# Design review: a nanobody against a Sodalis ankyrin repeat protein

## The target and its site

The target is an ankyrin repeat domain-containing protein from Sodalis, and the sequence used may represent only one domain of it. The site was a surface formed by several helices and their adjoining loops, which the binder, a nanobody, approached with all three CDRs.

Target sequence: MTIQILLNHNDIDINRGDQLGFTPLMRAAQGNHHAAIAELLTHPAIAINLRNISGMSALSLAVERGHTEAVQQLLSVAGVTIQQRDNAGRTPLTLAQHGRHPRIAALLERYAADAAVPR

Starting nanobody: DVQLVESGGGLVHPGGSLRLSCAASGRTIRRYGMGWFRQAPGKDREFVAAIRIFLGTTYYADSVQGRFTISRDNDKNSVYLQMNSLKPEDTAVYYCAAAERYIKRMTEEQFDYWGRGTQVTVSS

Co-folded model of the target and the binder:
């Protein structure tokens, strides 16, 4: 698998996007490749909030495809952004609602509420 | 940055119990991986337990499985380690640690922030 080859070469830019701006993390998230997501997310240089040419992040792609497991992995990382809009103005939450992914919508709502808890 | 302060260590007889606390400040722990490591004199620091706070998923070293329980209290911005059936080999300084990245391998390298430690001594 192309992602495994990239991970085996430590000097490869783990965040390099293809012609459409898809990074390895975006491809793994869109394909629900749990092991690849885990390996990429442990890498110290991983940039989890990059956006492809459509304005979609790895999280947006996993949400659009209804990949609950990939979403859970991405939401387990402290830096992940859930409020970015894609080029159509949609957030991950609106993508989940329009795609009729109620479990993912609930995860995103819980994540947002945790961010709002007073300290 | 997250600052971590451990407490609850002490001296206990074999078979006894202790509960360690790790209070975090600076940022909420809700989105972190949190863990406990320990170091006995003259030994390498070793993994004890971890929790992915958002999902609640827990992980334990084989040597403590079934005896220790890691838990979270988001209201107090804290994690706990309940240690039951303590043995002399559990004697160590216990460290709380926090990870911004996804924790998979349960190694020191995966954790970004560390407390100063609390001593646990199990002796007759």
């Amino acid at each position: 698998m192309t992602i495994q080859i990239l991970l085996n070469h430590n000097d490869i830019d783990i965040n390099r996007g293809d012609q459409l701006g898809f990074t390895p993390l975006m491809r793994a998230a869109q394909g629900n490749h749990h092991a690849a997501i885990a390996e990429l997310l442990t890498h110290p240089a991983i940039a989890i909030n990059l956006r492809n040419i459509s304005g979609m992040s790895a999280l947006s792609l996993a949400v659009e495809r209804g990949h609950t497991e990939a979403v859970q992995q991405l939401l387990s990382v402290a830096g992940v952004t859930i409020q970015q809009r894609d080029n159509a103005g949609r957030t991950p939450l609106t993508l989940a609602q329009h795609g009729r992914h109620p479990r993912i919508a609930a995860l995103l709502e819980r994540y947002a509420a945790d961010a709002a808890v007073p300290r | 940055d997250v600052q971590l302060v451990e407490s609850g260590g002490g001296l206990v007889h074999p078979g006894g119990s202790l509960r360690l606390s790790c209070a975090a400040s600076g940022r909420t722990i809700r989105r972190y991986g949190m863990g406990w490591f320990r170091q006995a004199p003259g030994k390498d620091r070793e993994f004890v337990a971890a929790i992915r706070i958002f999902l609640g998923t827990t992980y334990y070293a084989d040597s403590v499985q079934g005896r220790f329980t890691i838990s979270r209290d988001n209201d107090k911005n804290s994690v706990y380690l309940q240690m039951n059936s303590l043995k002399p080999e559990d004697t160590a300084v216990y460290y709380c640690a926090a990870a911004e990245r996804y924790i998979k391998r349960m190694t020191e390298e995966q954790f970004d922030y560390w407390g100063r430690g609390t001593q646990v001594t199990v002796s007759s």

All the structures and effects described here come from computation, and none was measured. Numbering is sequential along each chain and follows no antibody scheme. In each trial, a script made swaps in the binder, starting from the best design so far, called the baseline.

## First contacts in CDR1, CDR2 and CDR3

In trial 1, R30I + R31G, taken as a pair, appeared to disfavor predicted binding strongly. Binder R30 had formed a salt bridge with target D114 and touched V117, while binder R31 lay against target A78, Y111 and A115. The variant could not be placed reliably on the target. Losing the salt bridge and two long side chains at once may have been too much, though neither swap could be singled out.

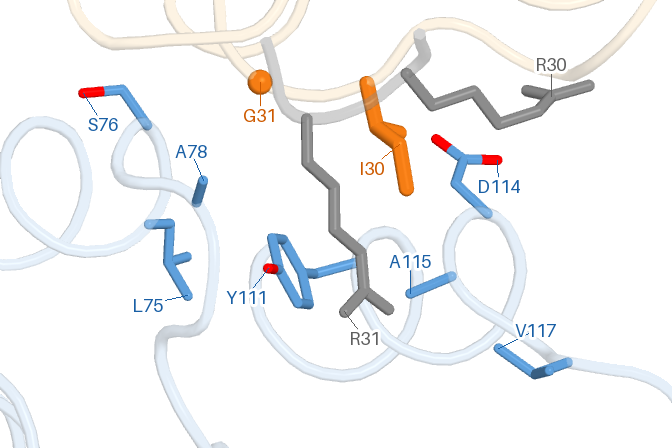
R31G and R30I near target A78, Y111, D114 and V117, with old side chains in gray, new ones in orange and target residues in blue. Dashes in these pictures mark polar contacts in a single prediction; the text goes by what most predictions agree on, which may be fewer bonds.

Trial 2 tested L55H + E100M, which made the nanobody bind worse in the prediction. Binder L55 had rested against target Q72, and E100 had shared a backbone hydrogen bond with target A78. No trustworthy pose emerged. Histidine is more polar than leucine and may have fitted less well, whereas methionine could in principle have kept the backbone bond, so the cause remained open.

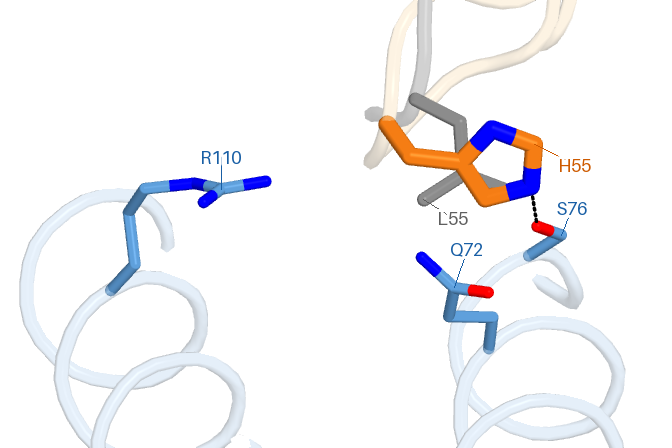
L55H beside target Q72, S76 and R110.

With T28W + Y102M in trial 3, predicted binding suffered badly. Binder T28 had only grazed target R119, but Y102 had been nestled among target A38, L41, Q73 and S76. The variant's position was uncertain. A flexible methionine probably filled that space less well than a flat ring, although the bulky tryptophan may also have interfered.

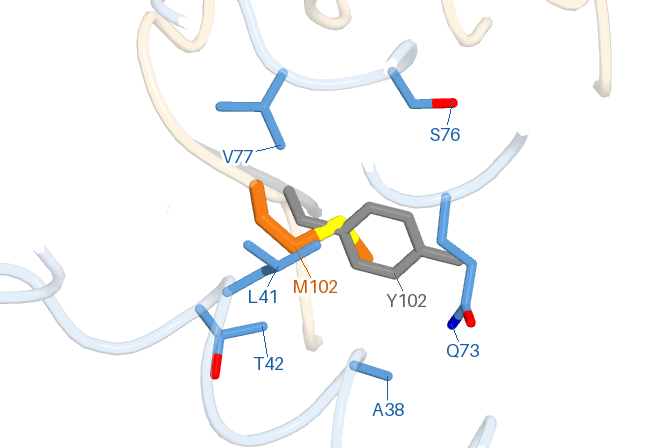
Y102M among target A38, L41, Q73 and S76, with the variant laid onto the earlier design's pose.

After R52K + R101K in trial 4, the modelled complex seemed much more loosely bound. Binder R52 had just brushed target S76, while R101 hydrogen-bonded to the backbone of target T42 and leaned on P44. Both swaps preserved charge, yet no clear binding arrangement survived. This suggested that arginine's reach or its broad hydrogen-bonding head mattered in at least one of these places.

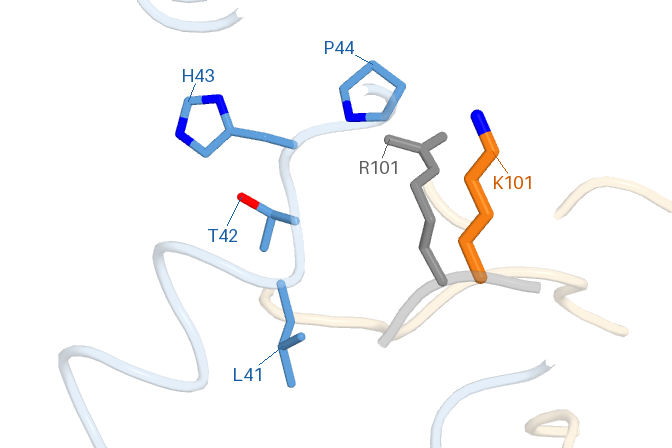
R101K next to target T42, H43 and P44.

## The surfaces around target E39 and Y111

Following K104Q + Q110E in trial 5, the target was predicted to be bound better than by the baseline. Binder K104 had touched target A38 and T42 and formed a salt bridge with E39, and Q104 kept only the A38 contact. At binder position 110, the glutamine had sat against target T42, which the glutamate hardly reached. These thinner contacts did not explain the gain, but the lysine's salt bridge was evidently dispensable in this pairing. Both swaps entered the baseline.

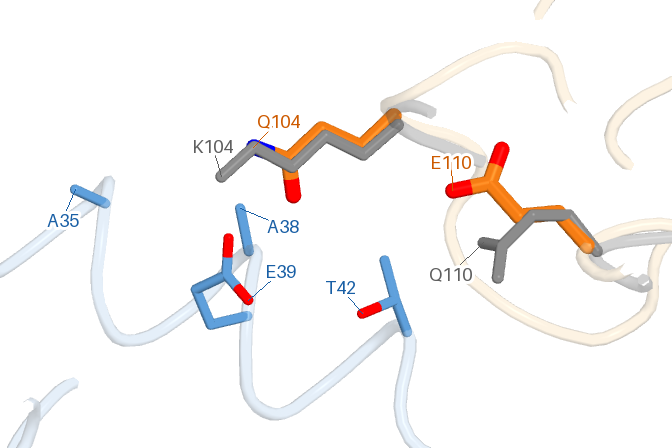
K104Q and Q110E facing target A38, E39 and T42.

In trial 6, R31F + F54M together appeared to weigh heavily against predicted binding. Binder R31 had been hydrogen-bonded to target Y111 and in contact with A78 and A115. Binder F54 had covered a patch made of target L75, L107, R110 and Y111. The variant found no dependable pose. Phenylalanine could not have supplied the arginine's hydrogen bond, and methionine lacked the ring face that probably suited this largely nonpolar patch.

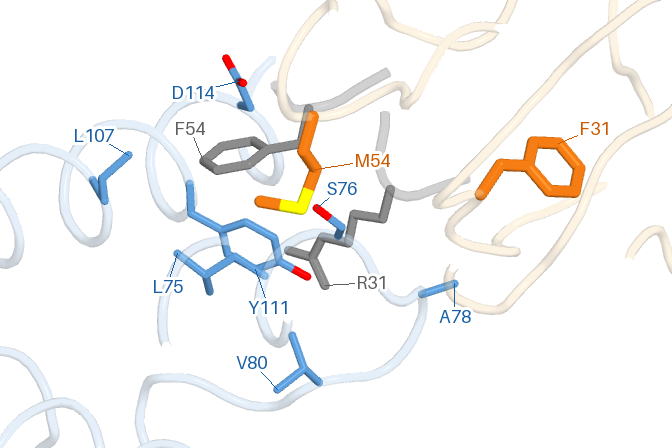
F54M and R31F near target L75, A78, L107 and Y111, with the variant laid onto the earlier design's pose.

Trial 7 introduced R30L + F54W, which made the nanobody a far poorer binder by prediction. Binder R30 had lain against target D114, and F54 occupied the same patch as before. The new contacts could not be established. Tryptophan kept an aromatic ring but may have been too large, while leucine offered a nonpolar side chain to an acidic neighbor. Either could have been responsible.

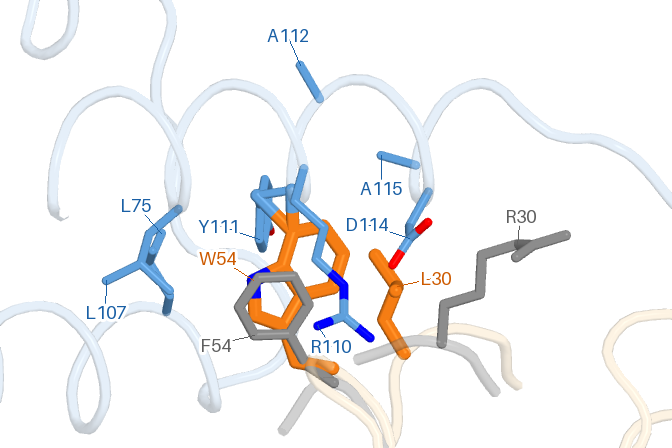
F54W and R30L beside target L75, L107, R110, Y111 and D114.

For Y32N + R105G in trial 8, computed binding fell sharply. Binder Y32 had pressed against target A78, and R105 had provided the remaining salt bridge to target E39. The variant's placement was unresolved. A plausible reading was that losing a ring contact in CDR1 and a charge pair in CDR3 loosened both loops at once.

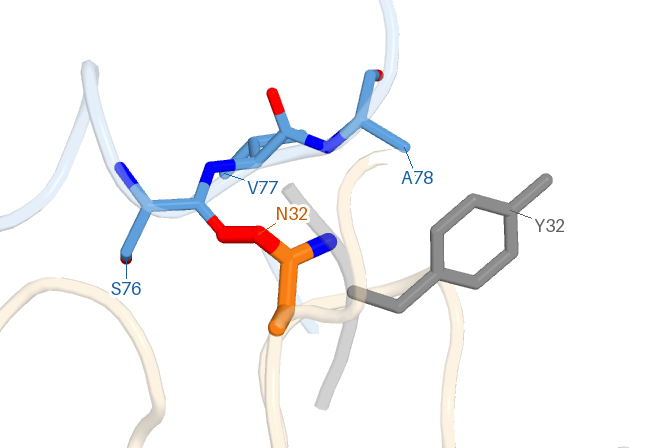
Y32N near target S76, V77 and A78.

## The target's V77–A78 loop and its neighbors

With R31G + E100G in trial 9, the predicted complex seemed more tightly bound. Binder position 31 gave up its side-chain contacts with target A78, Y111 and A115, and the glycine instead made backbone hydrogen bonds with target V77 and A78. Binder G100 kept the backbone bond to A78 that E100 had made. Meanwhile, binder R30 gained contacts with target Y111 and A115, including a hydrogen bond to the Y111 backbone.

Removing side chains seemed to let the two main chains meet, with R30 taking over some of the ground R31 had left. R31G had also been part of trial 1, so its effect apparently depended on keeping R30, on adding G100, or on other differences in the background. Both glycines were carried forward.

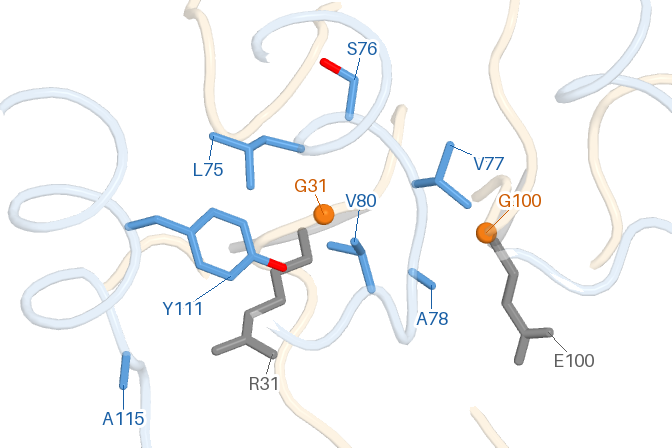
R31G and E100G alongside target V77, A78, Y111 and A115.

Following Y102V + Q104R in trial 10, the target was expected to be bound far worse than by the baseline. Binder Y102 by then touched target A38, L41, T42, Q73, S76 and V77, and shared a backbone hydrogen bond with L41. Binder Q104 was hydrogen-bonded to target E39. The variant yielded no credible pose. Arginine might have paired with E39, but a short, branched valine was unlikely to span the tyrosine's space.

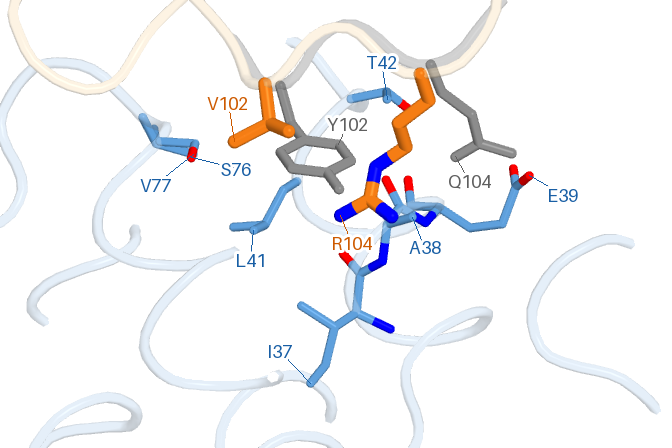
Y102V and Q104R near target A38, E39, L41 and V77, with the variant laid onto the earlier design's pose.

In trial 11, the combination G31F + G100I appeared highly unfavorable for predicted binding. Binder G31 had been bonded through its backbone to target V77 and A78, and G100 to A78. Where the variant would sit was unclear. Bulky side chains probably obstructed this close approach, and they would also have restricted the backbone shapes that glycine allows.

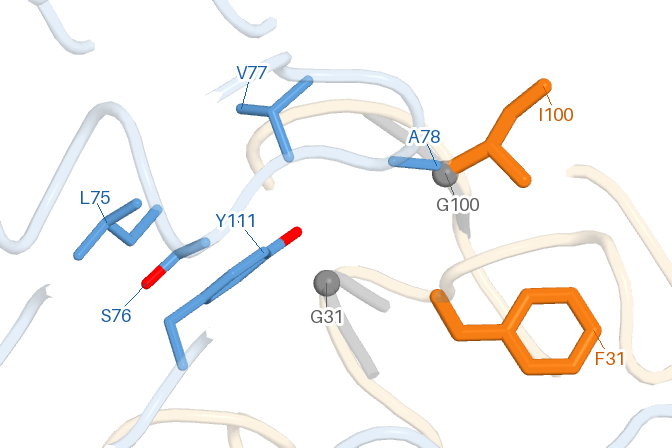
G31F and G100I by target V77, A78 and Y111, with the variant laid onto the earlier design's pose.

Trial 12 applied F54S + R105F, which left the nanobody binding much worse in the model. Binder F54 had covered target L75, L107, R110 and Y111, with a backbone hydrogen bond to R110, and binder R105 had paired with target E39. No convincing complex formed. Serine would have left most of the patch uncovered and phenylalanine could not form the salt bridge, so both sides of the interface probably lost support.

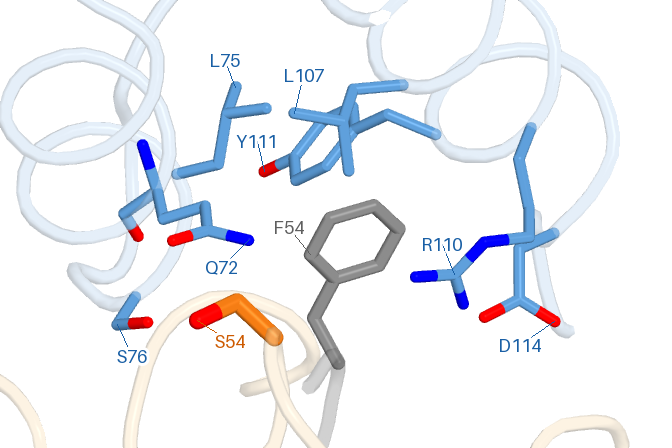
F54S over target L75, L107, R110 and Y111, with the variant laid onto the earlier design's pose.

As for G31S + Y32D in trial 13, predicted binding dropped steeply, and the binder shifted its pose. Binder S31 lost the glycine's backbone bonds to target V77 and A78 and only skimmed A78. Binder D32 touched and hydrogen-bonded to target S76, replacing the tyrosine's contact with A78. The losses spread: binder R30 gave up its bond to the target Y111 backbone and its contact with D114, and G100 lost its bond to A78. The new polar contact apparently could not make up for the disrupted network.

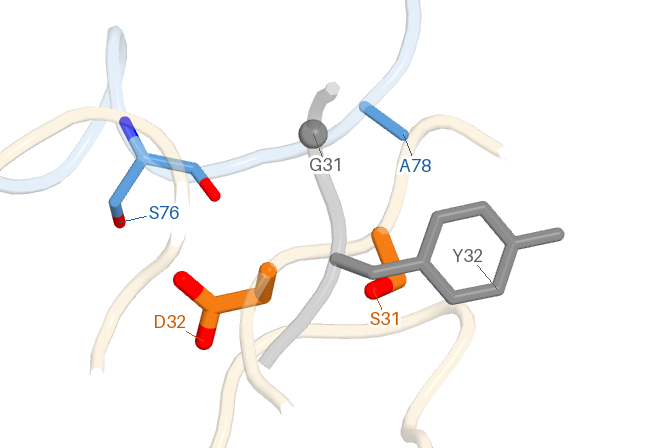
G31S and Y32D near target S76 and A78, with the old binder laid onto the new pose.

## The flanks and center of the site

With T28V + Q104Y in trial 14, the computed complex seemed more firmly held. Binder T28 had been in marginal contact with target A116, and V28 made no consistent contact. Binder Y104 exchanged the glutamine's hydrogen bond to target E39 for packing against both A38 and E39. A ring lying across the alanine and the glutamate's carbon chain was the likelier source of the gain, though the swaps were not tested apart. Both joined the baseline.

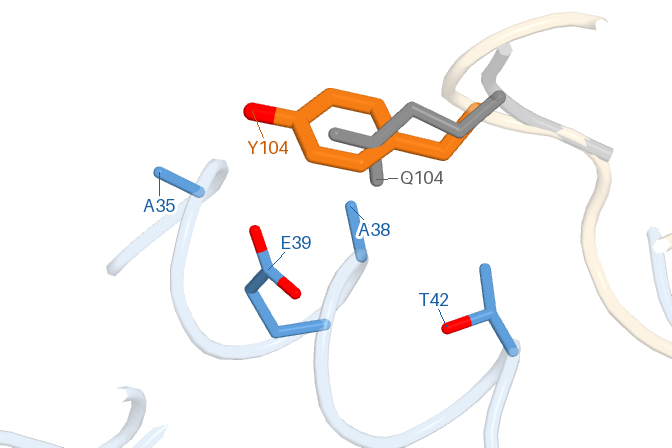
Q104Y against target A35, A38, E39 and T42.

Following R27K + R30I in trial 15, the target was predicted to be held far less well than by the baseline. Binder R27 had scarcely reached target P118, and K27 had no lasting contact. Binder I30 still touched target Y111 and D114 and added A115, but lacked the arginine's hydrogen bond to the Y111 backbone. The backbone bonds from binder G31 to target V77 and from binder Y102 to target L41 also disappeared. This suggested that R30 helped position the whole binder in a way that nonpolar packing could not.

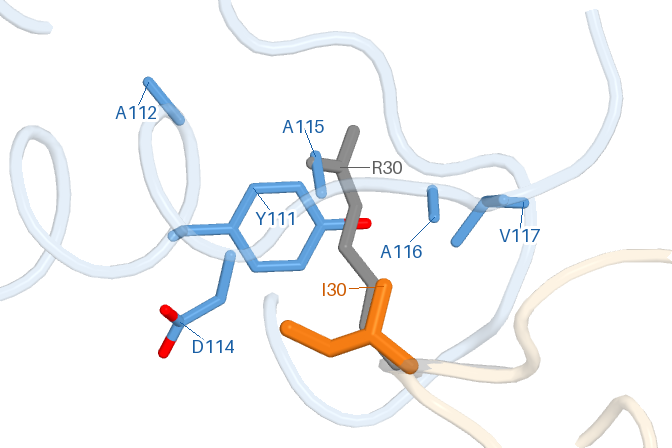
R30I beside target Y111, D114 and A115.

In trial 16, G31R + Y104L jointly appeared to disfavor predicted binding by a wide margin. Binder G31 had held a backbone bond to target V77, and Y104 had covered target A38 and E39. The variant lacked a well-defined pose. Arginine had been accommodated at position 31 in earlier baselines, but may no longer have fitted the arrangement adopted with the glycines. Leucine may also have been a poor substitute for the ring.

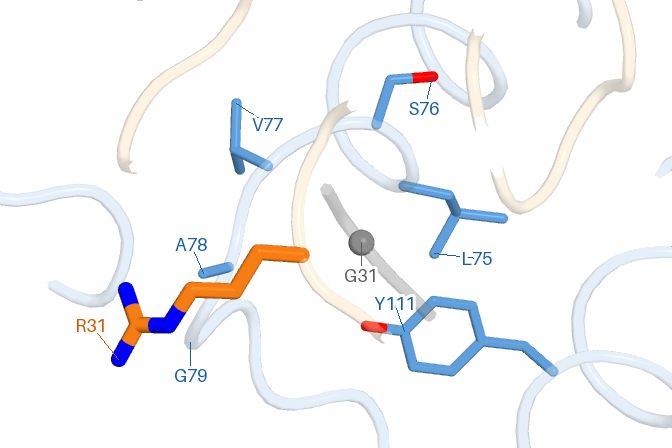
G31R near target V77, A78 and Y111, with the variant laid onto the earlier design's pose.

Trial 17 brought F54L + Y102I, which made the nanobody's expected binding much weaker. Binder F54 had sat on the patch around target L75 and Y111, and Y102 between target L41, V77 and their neighbors. The variant could not be located with any certainty. Both replacements were hydrophobic, which suggested that ring size and shape mattered at one or both positions.

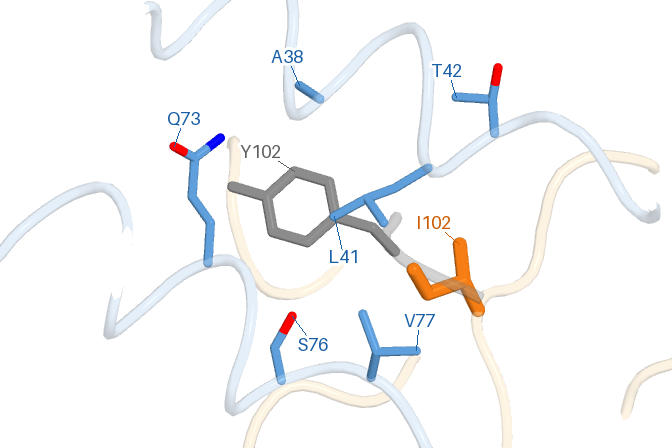
Y102I among target A38, L41, T42, Q73, S76 and V77.

With R52K + Y102L in trial 18, predicted binding declined greatly. Binder R52 had only a glancing contact with target S76, whereas Y102 had its broad set of contacts and its backbone bond to target L41. No reliable pose was obtained. The lost tyrosine was the more obvious explanation, but R52K had also featured in the large decline of trial 4 and could not be cleared.

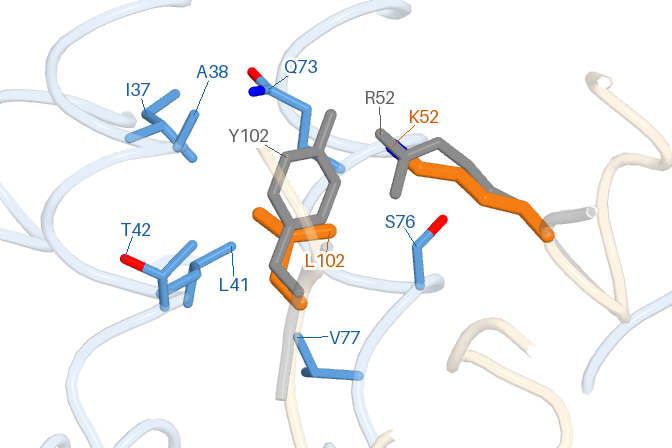
Y102L and R52K near target L41, Q73, S76 and V77, with the variant laid onto the earlier design's pose.

## The assembled interface

The best design was the one from trial 14, which differed from the start by T28V + R31G + E100G + K104Y + Q110E. It was predicted to bind far better than the starting nanobody, and its modelled interface was well defined.

Final nanobody: DVQLVESGGGLVHPGGSLRLSCAASGRVIRGYGMGWFRQAPGKDREFVAAIRIFLGTTYYADSVQGRFTISRDNDKNSVYLQMNSLKPEDTAVYYCAAAGRYIYRMTEEEFDYWGRGTQVTVSS

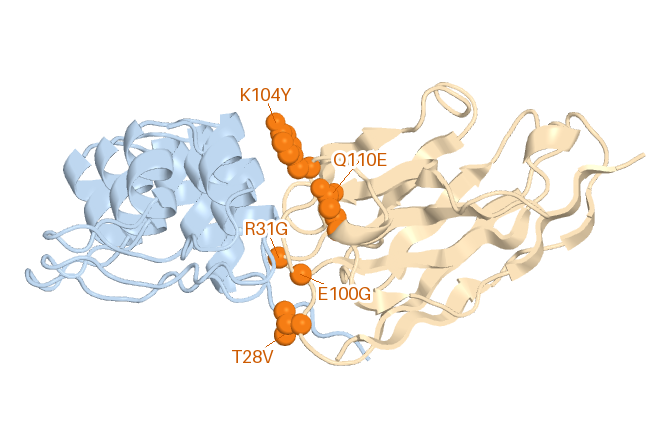
The whole final complex, with the target in pale blue, the binder in pale orange and the side chains that differ from the start as orange spheres.

## What this target wants from a binder

The predictions favored two aromatic anchors: binder F54 on target L75, L107, R110 and Y111, and binder Y102 among target A38, L41, T42, Q73, S76 and V77. They also favored close backbone pairing with the target's V77–A78 loop, made by glycines at binder positions 31 and 100, with Y32 resting on A78.

At the flanks, the preferred designs kept binder R30 bonded to the target Y111 backbone beside D114, and binder R105 paired with target E39. Binder position 104 did not need a positive charge, and the best design placed a tyrosine there over target A38 and E39. Binder L55 against target Q72, and R101 against target T42 and P44, completed the interface. Binder V28 and E110 came along in favorable pairs but had no evident contact role.

The predictions argued against aliphatic or small replacements for either anchor, tryptophan at 54, side chains added back at the paired glycines, nonpolar residues at 30, loss of R105, and assuming that lysine could stand in for arginine. Because every trial changed two positions, these preferences remain inferences, best supported where several variants agreed, as at binder positions 30, 54 and 102.